# Fitting a helical minibinder to Rpo11

A protein surface that mixes greasy and charged side chains poses a double problem: a binder has to cover the hydrophobic groups closely without burying charges that have no partner. The target here, DNA-directed RNA polymerase subunit Rpo11 from Candidatus Aenigmatarchaeota archaeon, offered such a surface along its helices.

Target sequence: MELKKLEDTGKRLIAEFGEETIAFANMVKDKLWEDPSVKEAATIMEHPYLSKPKILVDVSRGSPQAALEKAAEKLSDEAKEFADKFKDALKK

Starting 70-residue minibinder: MSVLALITVHFLKQYGAGETAMNILMKIERDGKTPEEKEEIADKLIEKAPESEKKIVKAGINAFLDMENN

Structure prediction before any mutation:
Amino acid sequence: MELKKLEDTGKRLIAEFGEETIAFANMVKDKLWEDPSVKEAATIMEHPYLSKPKILVDVSRGSPQAALEKAAEKLSDEAKEFADKFKDALKK
Amino acid sequence: MSVLALITVHFLKQYGAGETAMNILMKIERDGKTPEEKEEIADKLIEKAPESEKKIVKAGINAFLDMENN
């Protein structure tokens, strides 16, 4: 996951995904909402042909970078579990 | 669609079955009220899938249902 910071106030992060789709960004946003420290999580696509998906993370405590890293880890863990079960199902 | 359903679609796209997976999962999540109903919907729709995709779609949808119930 490659991110470019566009805004960082210590409690609010707006970052742009380098090679990810809006679908991936929405999955990360949904995982962020599971974190009690997250006040706001949104995806932004300002220019559908000229811009990449962005994510906004606003936290009440801790850092938005930490919340984003936790959300990405949860998503990665879930994808790994799916991949394992899928591979097992294919063998049978 | 749920995050798990979207993950399922992303993996099945790698095998050319992404559109089939999307359609099946949308109907499962729309119409299935219980795990048993979701499995029943899945079985019907997998049988109607293109023959070249049936093995992949069956494996992916079964993995989805297994994870959703755990």

All structures and binding outcomes below were computed, not measured.

The binder's helices 1 and 4 lay across the target's hydrophobic Met27, Leu75, Phe82, Phe86 and Leu90, with charged Asp30, Lys31, Glu78, Glu81 and Lys85 alongside. Each mutant was made from, and compared with, the best binder so far, called the working design.

## Asp66 to Asn and Met67 to Ala

Changing Asp66 to Asn and Met67 to Ala sharply decreased predicted affinity. On helix 4, Asp66 had formed a salt bridge with the target's Lys85, while Met67 lay against Glu78, Glu81, Phe82 and Lys85. With both the charge and the long side chain gone, the binder could not be placed reliably.

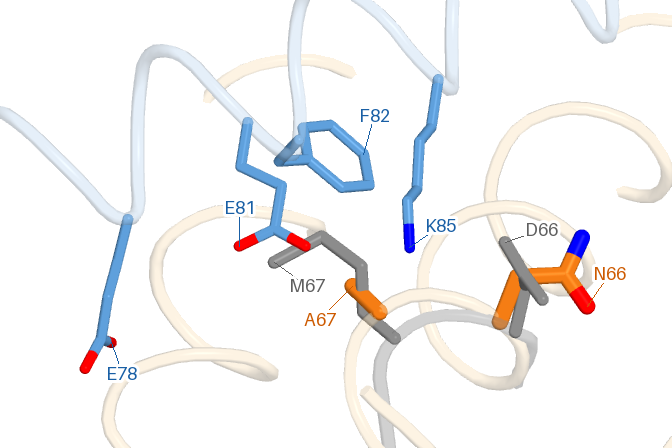
Met67 to Ala and Asp66 to Asn, with old side chains in gray, new ones in orange, and target Glu78, Glu81, Phe82 and Lys85 in blue. Dashes in these pictures mark polar contacts in a single prediction; the text follows the consensus of the predictions, so the two can differ.

## Gly60 to Gln

Gly60 to Gln brought a large predicted loss. This helix 4 glycine had only grazed the target's Phe82 and Phe86, and the mutant had no dependable binding pose. Glycine's lack of a side chain may have let the helix approach those rings.

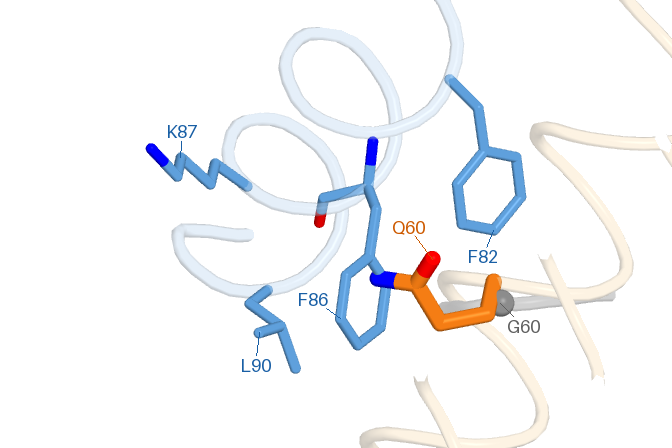
Gly60 to Gln, overlaid on the earlier pose, with target Phe82, Phe86, Lys87 and Leu90.

## Met67 to Asn

With Met67 changed to Asn, the modelled interface deteriorated severely, leaving no trustworthy pose. Short, polar asparagine probably could not replace methionine's flexible cover over the target's Phe82 and the carbon stems of nearby charged residues.

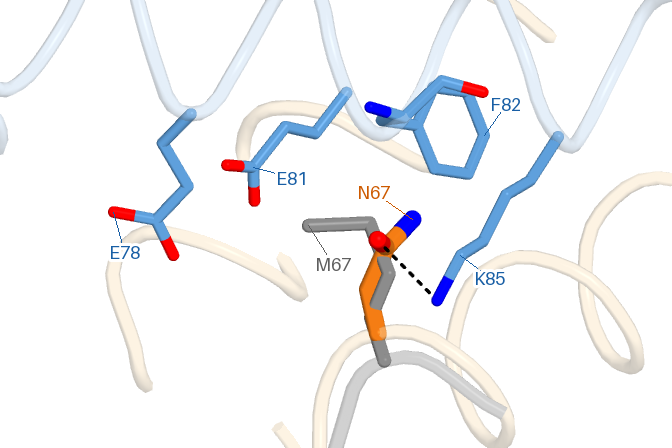
Met67 to Asn beside target Glu78, Glu81, Phe82 and Lys85.

## Ala59 to Asp and Met67 to Ala

Ala59 to Asp with Met67 to Ala came out far behind in the prediction, and its placement was uncertain. Ala59, on helix 4, had touched the target's Phe86, Ala89 and Leu90. A charge might be unwelcome there, but losing Met67 could have been enough by itself.

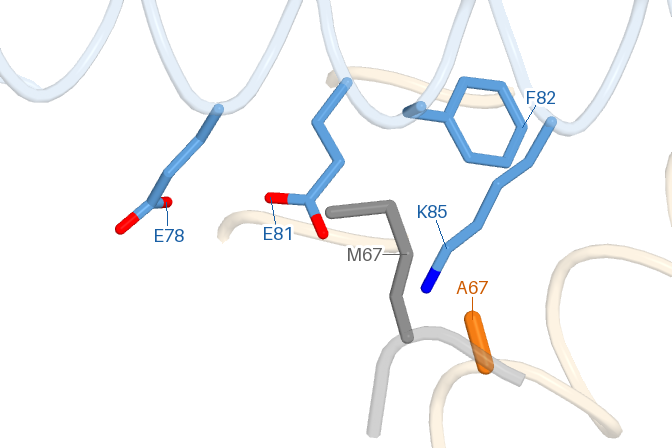
Met67 to Ala amid target Glu78, Glu81, Phe82 and Lys85.

## Leu4 to Arg and Leu12 to Val

Mutating Leu4 to Arg and Leu12 to Val, both on helix 1, decreased predicted affinity. Arg4 made a salt bridge to the target's Glu78, which leucine had only brushed. Val12 kept its contact with target Phe86, and binder Tyr15 reached target Leu90. These contacts did not explain the loss.

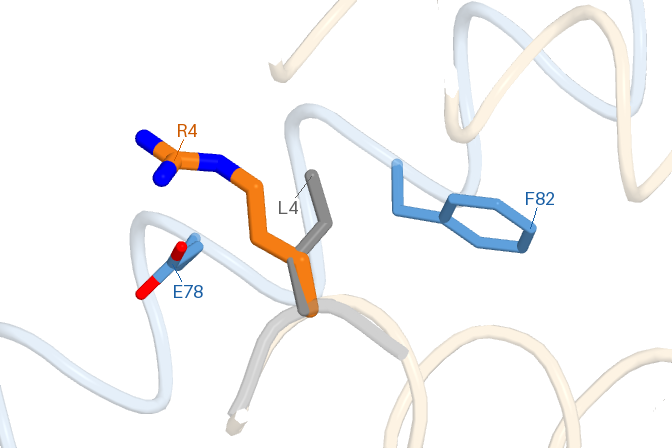
Leu4 to Arg near target Glu78 and Phe82.

## Ala59 to Ile

Ala59 to Ile was expected to give a weaker binder. Isoleucine still met the target's Phe86, Ala89 and Leu90, and binder Ile56 gained Phe86. Further along, however, binder Ala63 lost Lys85 and Phe86, and Asp66 stopped packing against Lys85. The branched side chain may have propped helix 4 away.

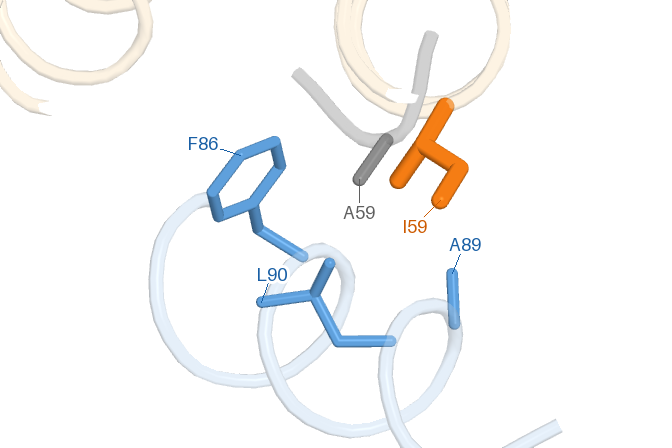
Ala59 to Ile with target Phe86, Ala89 and Leu90.

## Ile7 to Phe

The modelled interface deteriorated when Ile7 became Phe. From helix 1, isoleucine had nestled among the target's Leu75, Glu78, Ala79 and Phe82. Phenylalanine gave up the first two and touched Met27 instead, while binder Ile56 picked up target Phe86. A flat ring apparently suited this hollow less well.

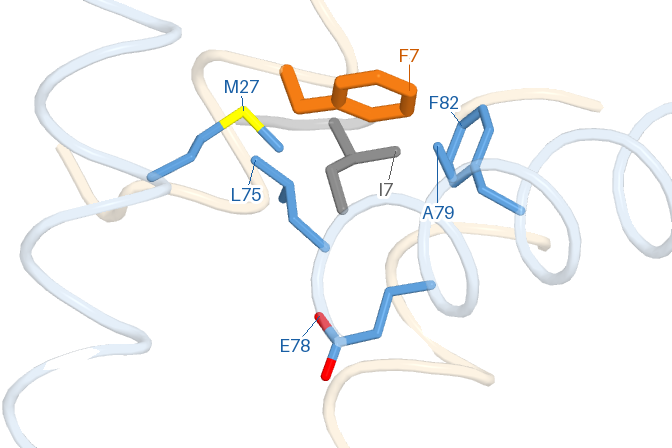
Ile7 to Phe among target Met27, Leu75, Glu78, Ala79 and Phe82.

## Thr8 to Arg

Thr8 to Arg produced a steep predicted loss. The small helix 1 threonine had rested on the target's Phe82, and with arginine no convincing pose emerged. Its length or charge may have been hard to accommodate.

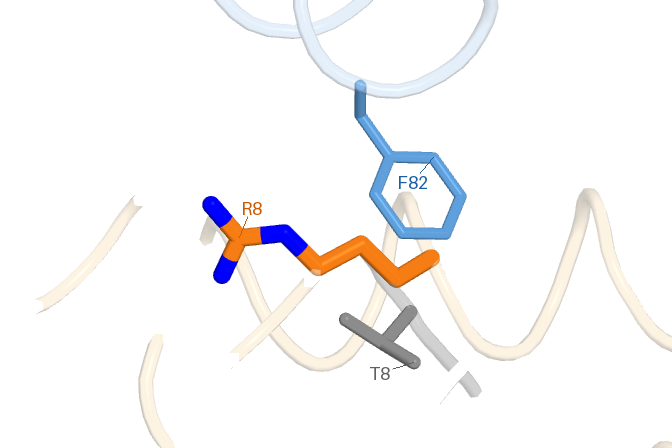
Thr8 to Arg next to target Phe82.

## Ile56 to Met and Asp66 to Asn

Ile56 to Met with Asp66 to Asn left predicted affinity about level. On helix 4, Met56 settled against the target's Leu90, which isoleucine had hardly reached. Asn66 still touched target Lys85 but made no salt bridge. Either that bridge mattered little or the new packing offset its loss.

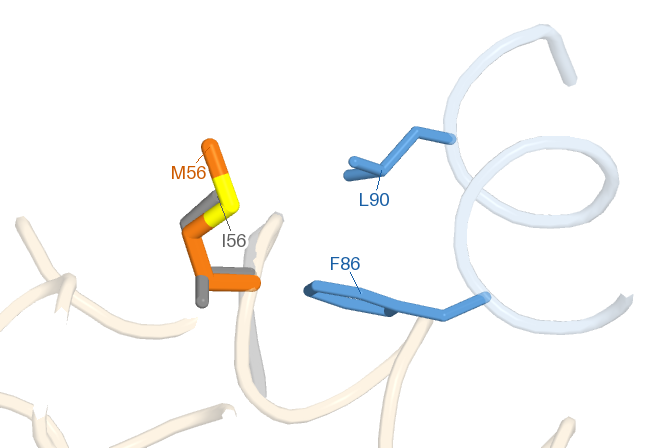
Ile56 to Met with target Phe86 and Leu90.

## Lys55 to Met

Lys55 to Met fell behind in the prediction. The helix 4 lysine had only skimmed the target's Leu90, and methionine found no stable partner. So small a change in contacts left the cause unclear.

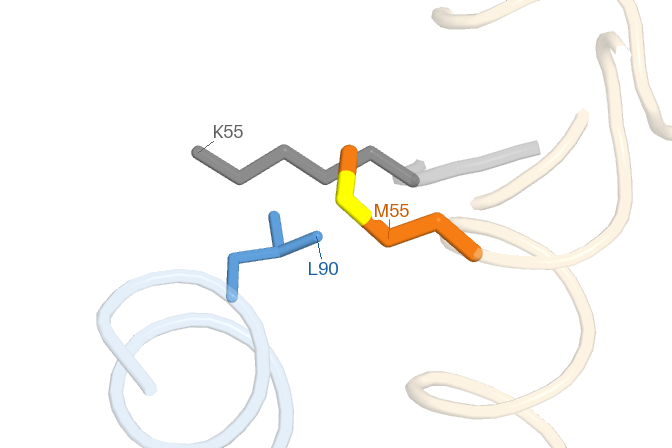
Lys55 to Met near target Leu90.

## Leu6 to Ile and Ile56 to Val

Changing Leu6 to Ile and Ile56 to Val made little predicted difference. On helix 1, Ile6 touched the target's Met27 as leucine had, while Val56 made firmer contact with target Phe86. Both swaps preserved hydrophobic character, which probably made them tolerable.

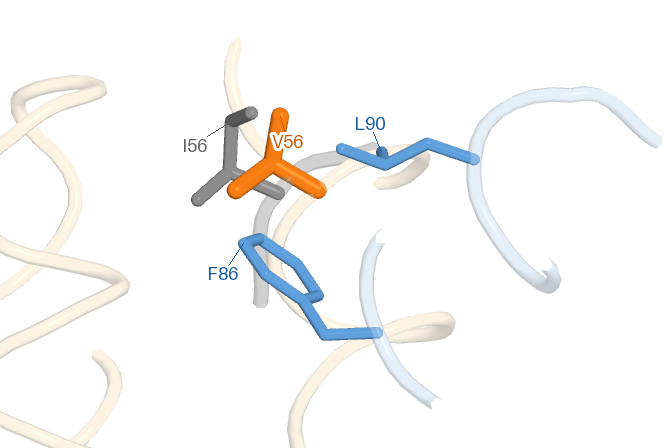
Ile56 to Val with target Phe86 and Leu90.

## Val3 to Thr and Phe11 to Tyr

Predicted affinity held roughly steady with Val3 to Thr and Phe11 to Tyr, both on helix 1. Valine had pressed on the target's Met27, Asp30 and Lys31; threonine packed only on Met27 but hydrogen-bonded to Asp30. Tyr11 added target Phe86 to its contacts with Phe82 and Ala83, and binder Leu4 gained Phe82. Each mutation added a hydroxyl with little change in shape.

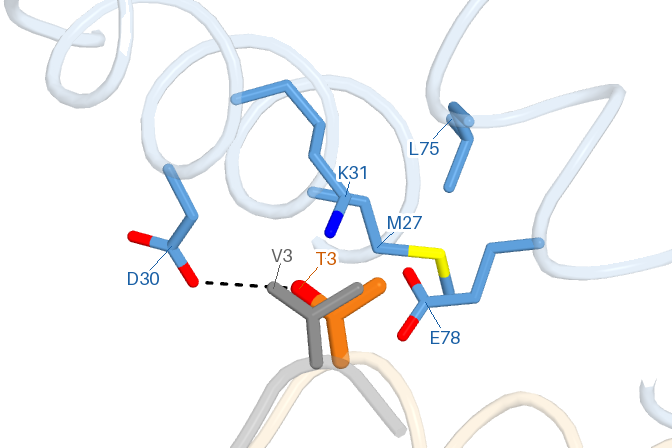
Val3 to Thr near target Met27, Asp30, Lys31, Leu75 and Glu78.

## Val3 to Ala

Val3 to Ala increased predicted affinity, and this mutant became the working design. Alanine kept contact with the target's Met27, Asp30 and Lys31, and its backbone formed a hydrogen bond to Asp30. Binder Leu6 also reached target Asn26. The smaller side chain probably let helix 1 sit closer.

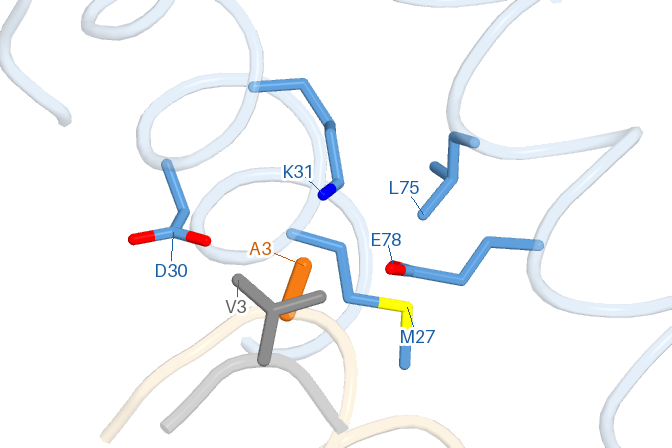
Val3 to Ala with target Met27, Asp30, Lys31, Leu75 and Glu78.

## Thr8 to Ile and Met67 to Ala

Thr8 to Ile with Met67 to Ala was expected to be a much weaker binder, and it could not be positioned with confidence. Both original residues had touched the target's Phe82. Because every mutant lacking Met67 had fared badly, this one said little about isoleucine at position 8.

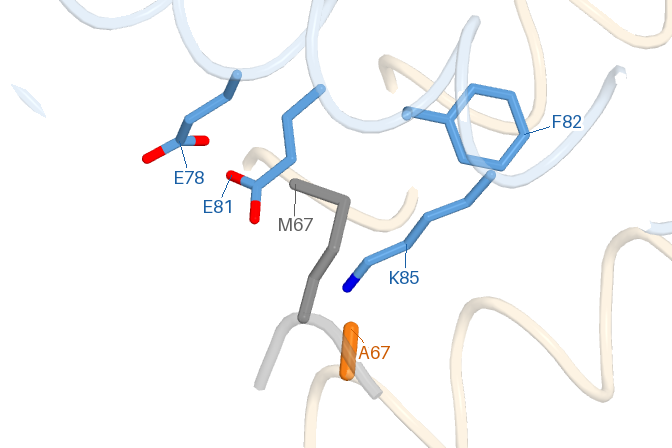
Met67 to Ala facing target Glu78, Glu81, Phe82 and Lys85.

## His10 to Val and Ala63 to Val

With His10 to Val and Ala63 to Val, the modelled interface improved, and both mutations joined the working design. Position 10, on helix 1, stayed in marginal contact with the target's Met27. On helix 4, Val63 kept target Phe82 and Lys85 but lost Phe86. Binder Tyr15 gained target Leu90, while Met67 released Glu78. Valine may have filled the space beside Phe82 better than alanine, but neither mutation was tried alone.

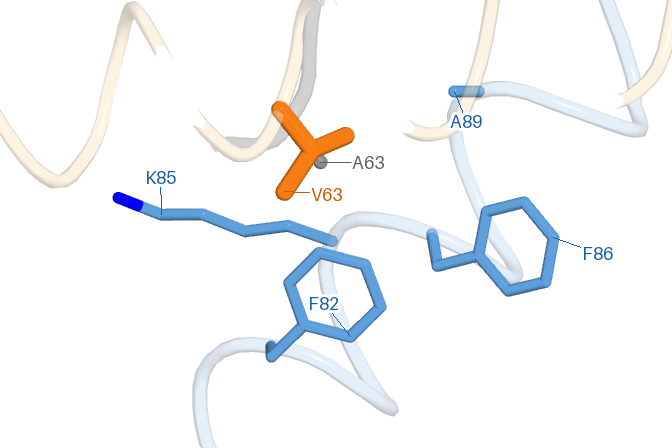
Ala63 to Val with target Phe82, Lys85, Phe86 and Ala89.

## Ala3 to Met

Ala3 to Met caused a large drop in predicted affinity. Methionine reached the target's Leu75 but gave up Asp30, including the backbone hydrogen bond. Binder Leu4, Leu6 and Ile7 lost target Glu78, Asn26 and Met27, respectively, suggesting that the longer side chain had displaced helix 1.

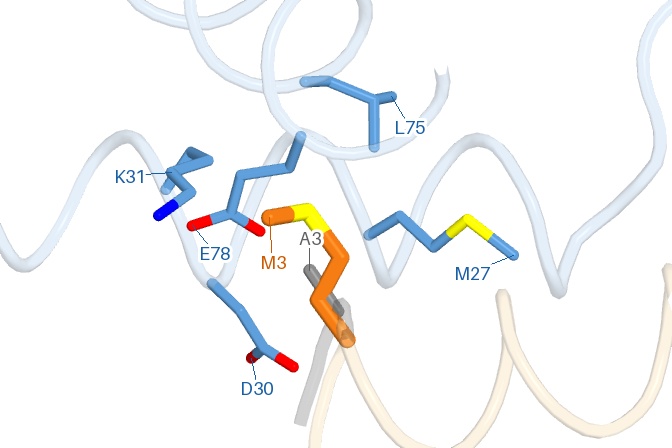
Ala3 to Met among target Met27, Asp30, Lys31, Leu75 and Glu78.

## Ala3 to Gln and Phe64 to Trp

Ala3 to Gln with Phe64 to Trp finished far behind in the prediction. Gln3 touched the target's Leu75 and hydrogen-bonded to Met27's backbone, but lost Asp30 and the same neighbouring contacts as the methionine mutant. On helix 4, Trp64 merely grazed target Phe82, as phenylalanine had. The repeated pattern pointed to length at position 3, though tryptophan may have contributed.

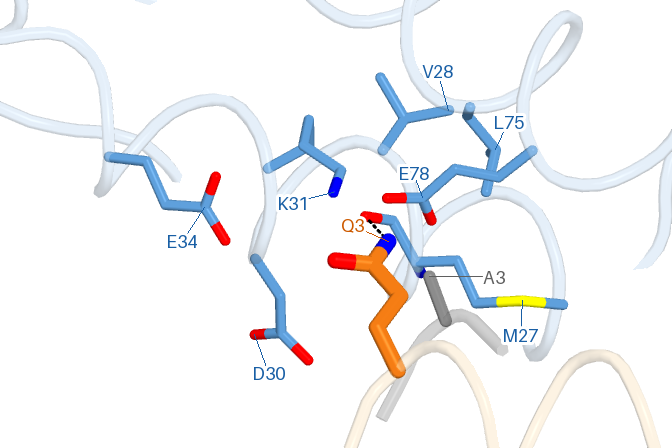
Ala3 to Gln near target Met27, Val28, Asp30, Lys31, Glu34, Leu75 and Glu78.

## Ala59 to Glu

Ala59 to Glu left predicted affinity essentially unchanged and was not kept. Glutamate traded the target's Phe86 for Leu90 while retaining Ala89. Unlike isoleucine or aspartate, it has a flexible stem that might have packed there while holding its end out in water.

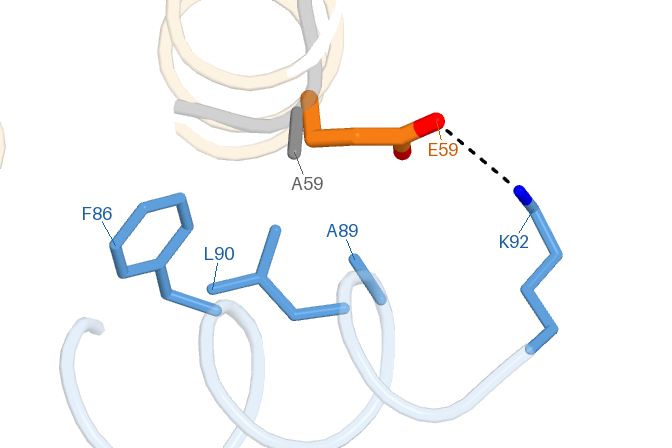
Ala59 to Glu with target Phe86, Ala89, Leu90 and Lys92.

## The final design

The best design carried Val3 to Ala, His10 to Val and Ala63 to Val. It had a confidently modelled interface and was expected to be a much stronger binder than the starting design.

Final sequence: MSALALITVVFLKQYGAGETAMNILMKIERDGKTPEEKEEIADKLIEKAPESEKKIVKAGINVFLDMENN

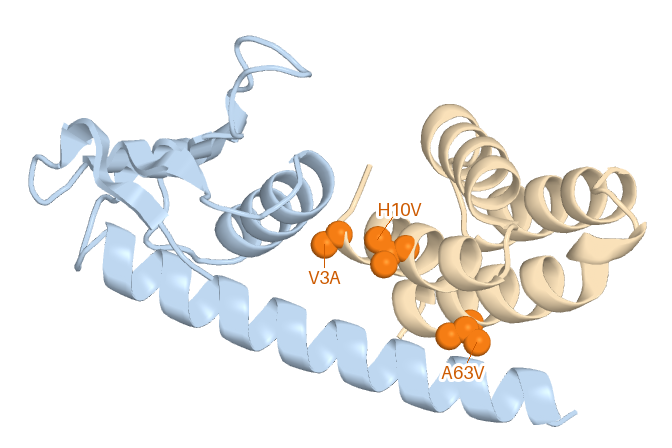
The final complex, with the target in pale blue, the binder in pale orange and the mutated side chains as orange spheres.

## What this target wants

The predictions favored close hydrophobic cover over the target's Phe82 and Phe86, supplied by binder Ile7, Thr8, Phe11, Leu12 and Tyr15 on helix 1 and by Ala59, Val63 and Met67 on helix 4. They preferred branched isoleucine to a ring at position 7, and long, flexible methionine at 67.

Elsewhere they favored small residues: alanine at binder position 3, with its backbone bonded to target Asp30, and glycine at 60. Conservative swaps at 6, 11 and 56 were tolerated in the combinations tried, as was glutamate at 59.

The changes to avoid were long side chains at 3, arginine at 8, glutamine at 60, isoleucine at 59, methionine at 55 and shortening Met67. Salt bridges were a poor guide: one mutant gained a bridge and fell behind in the prediction, while another lost one and stayed level.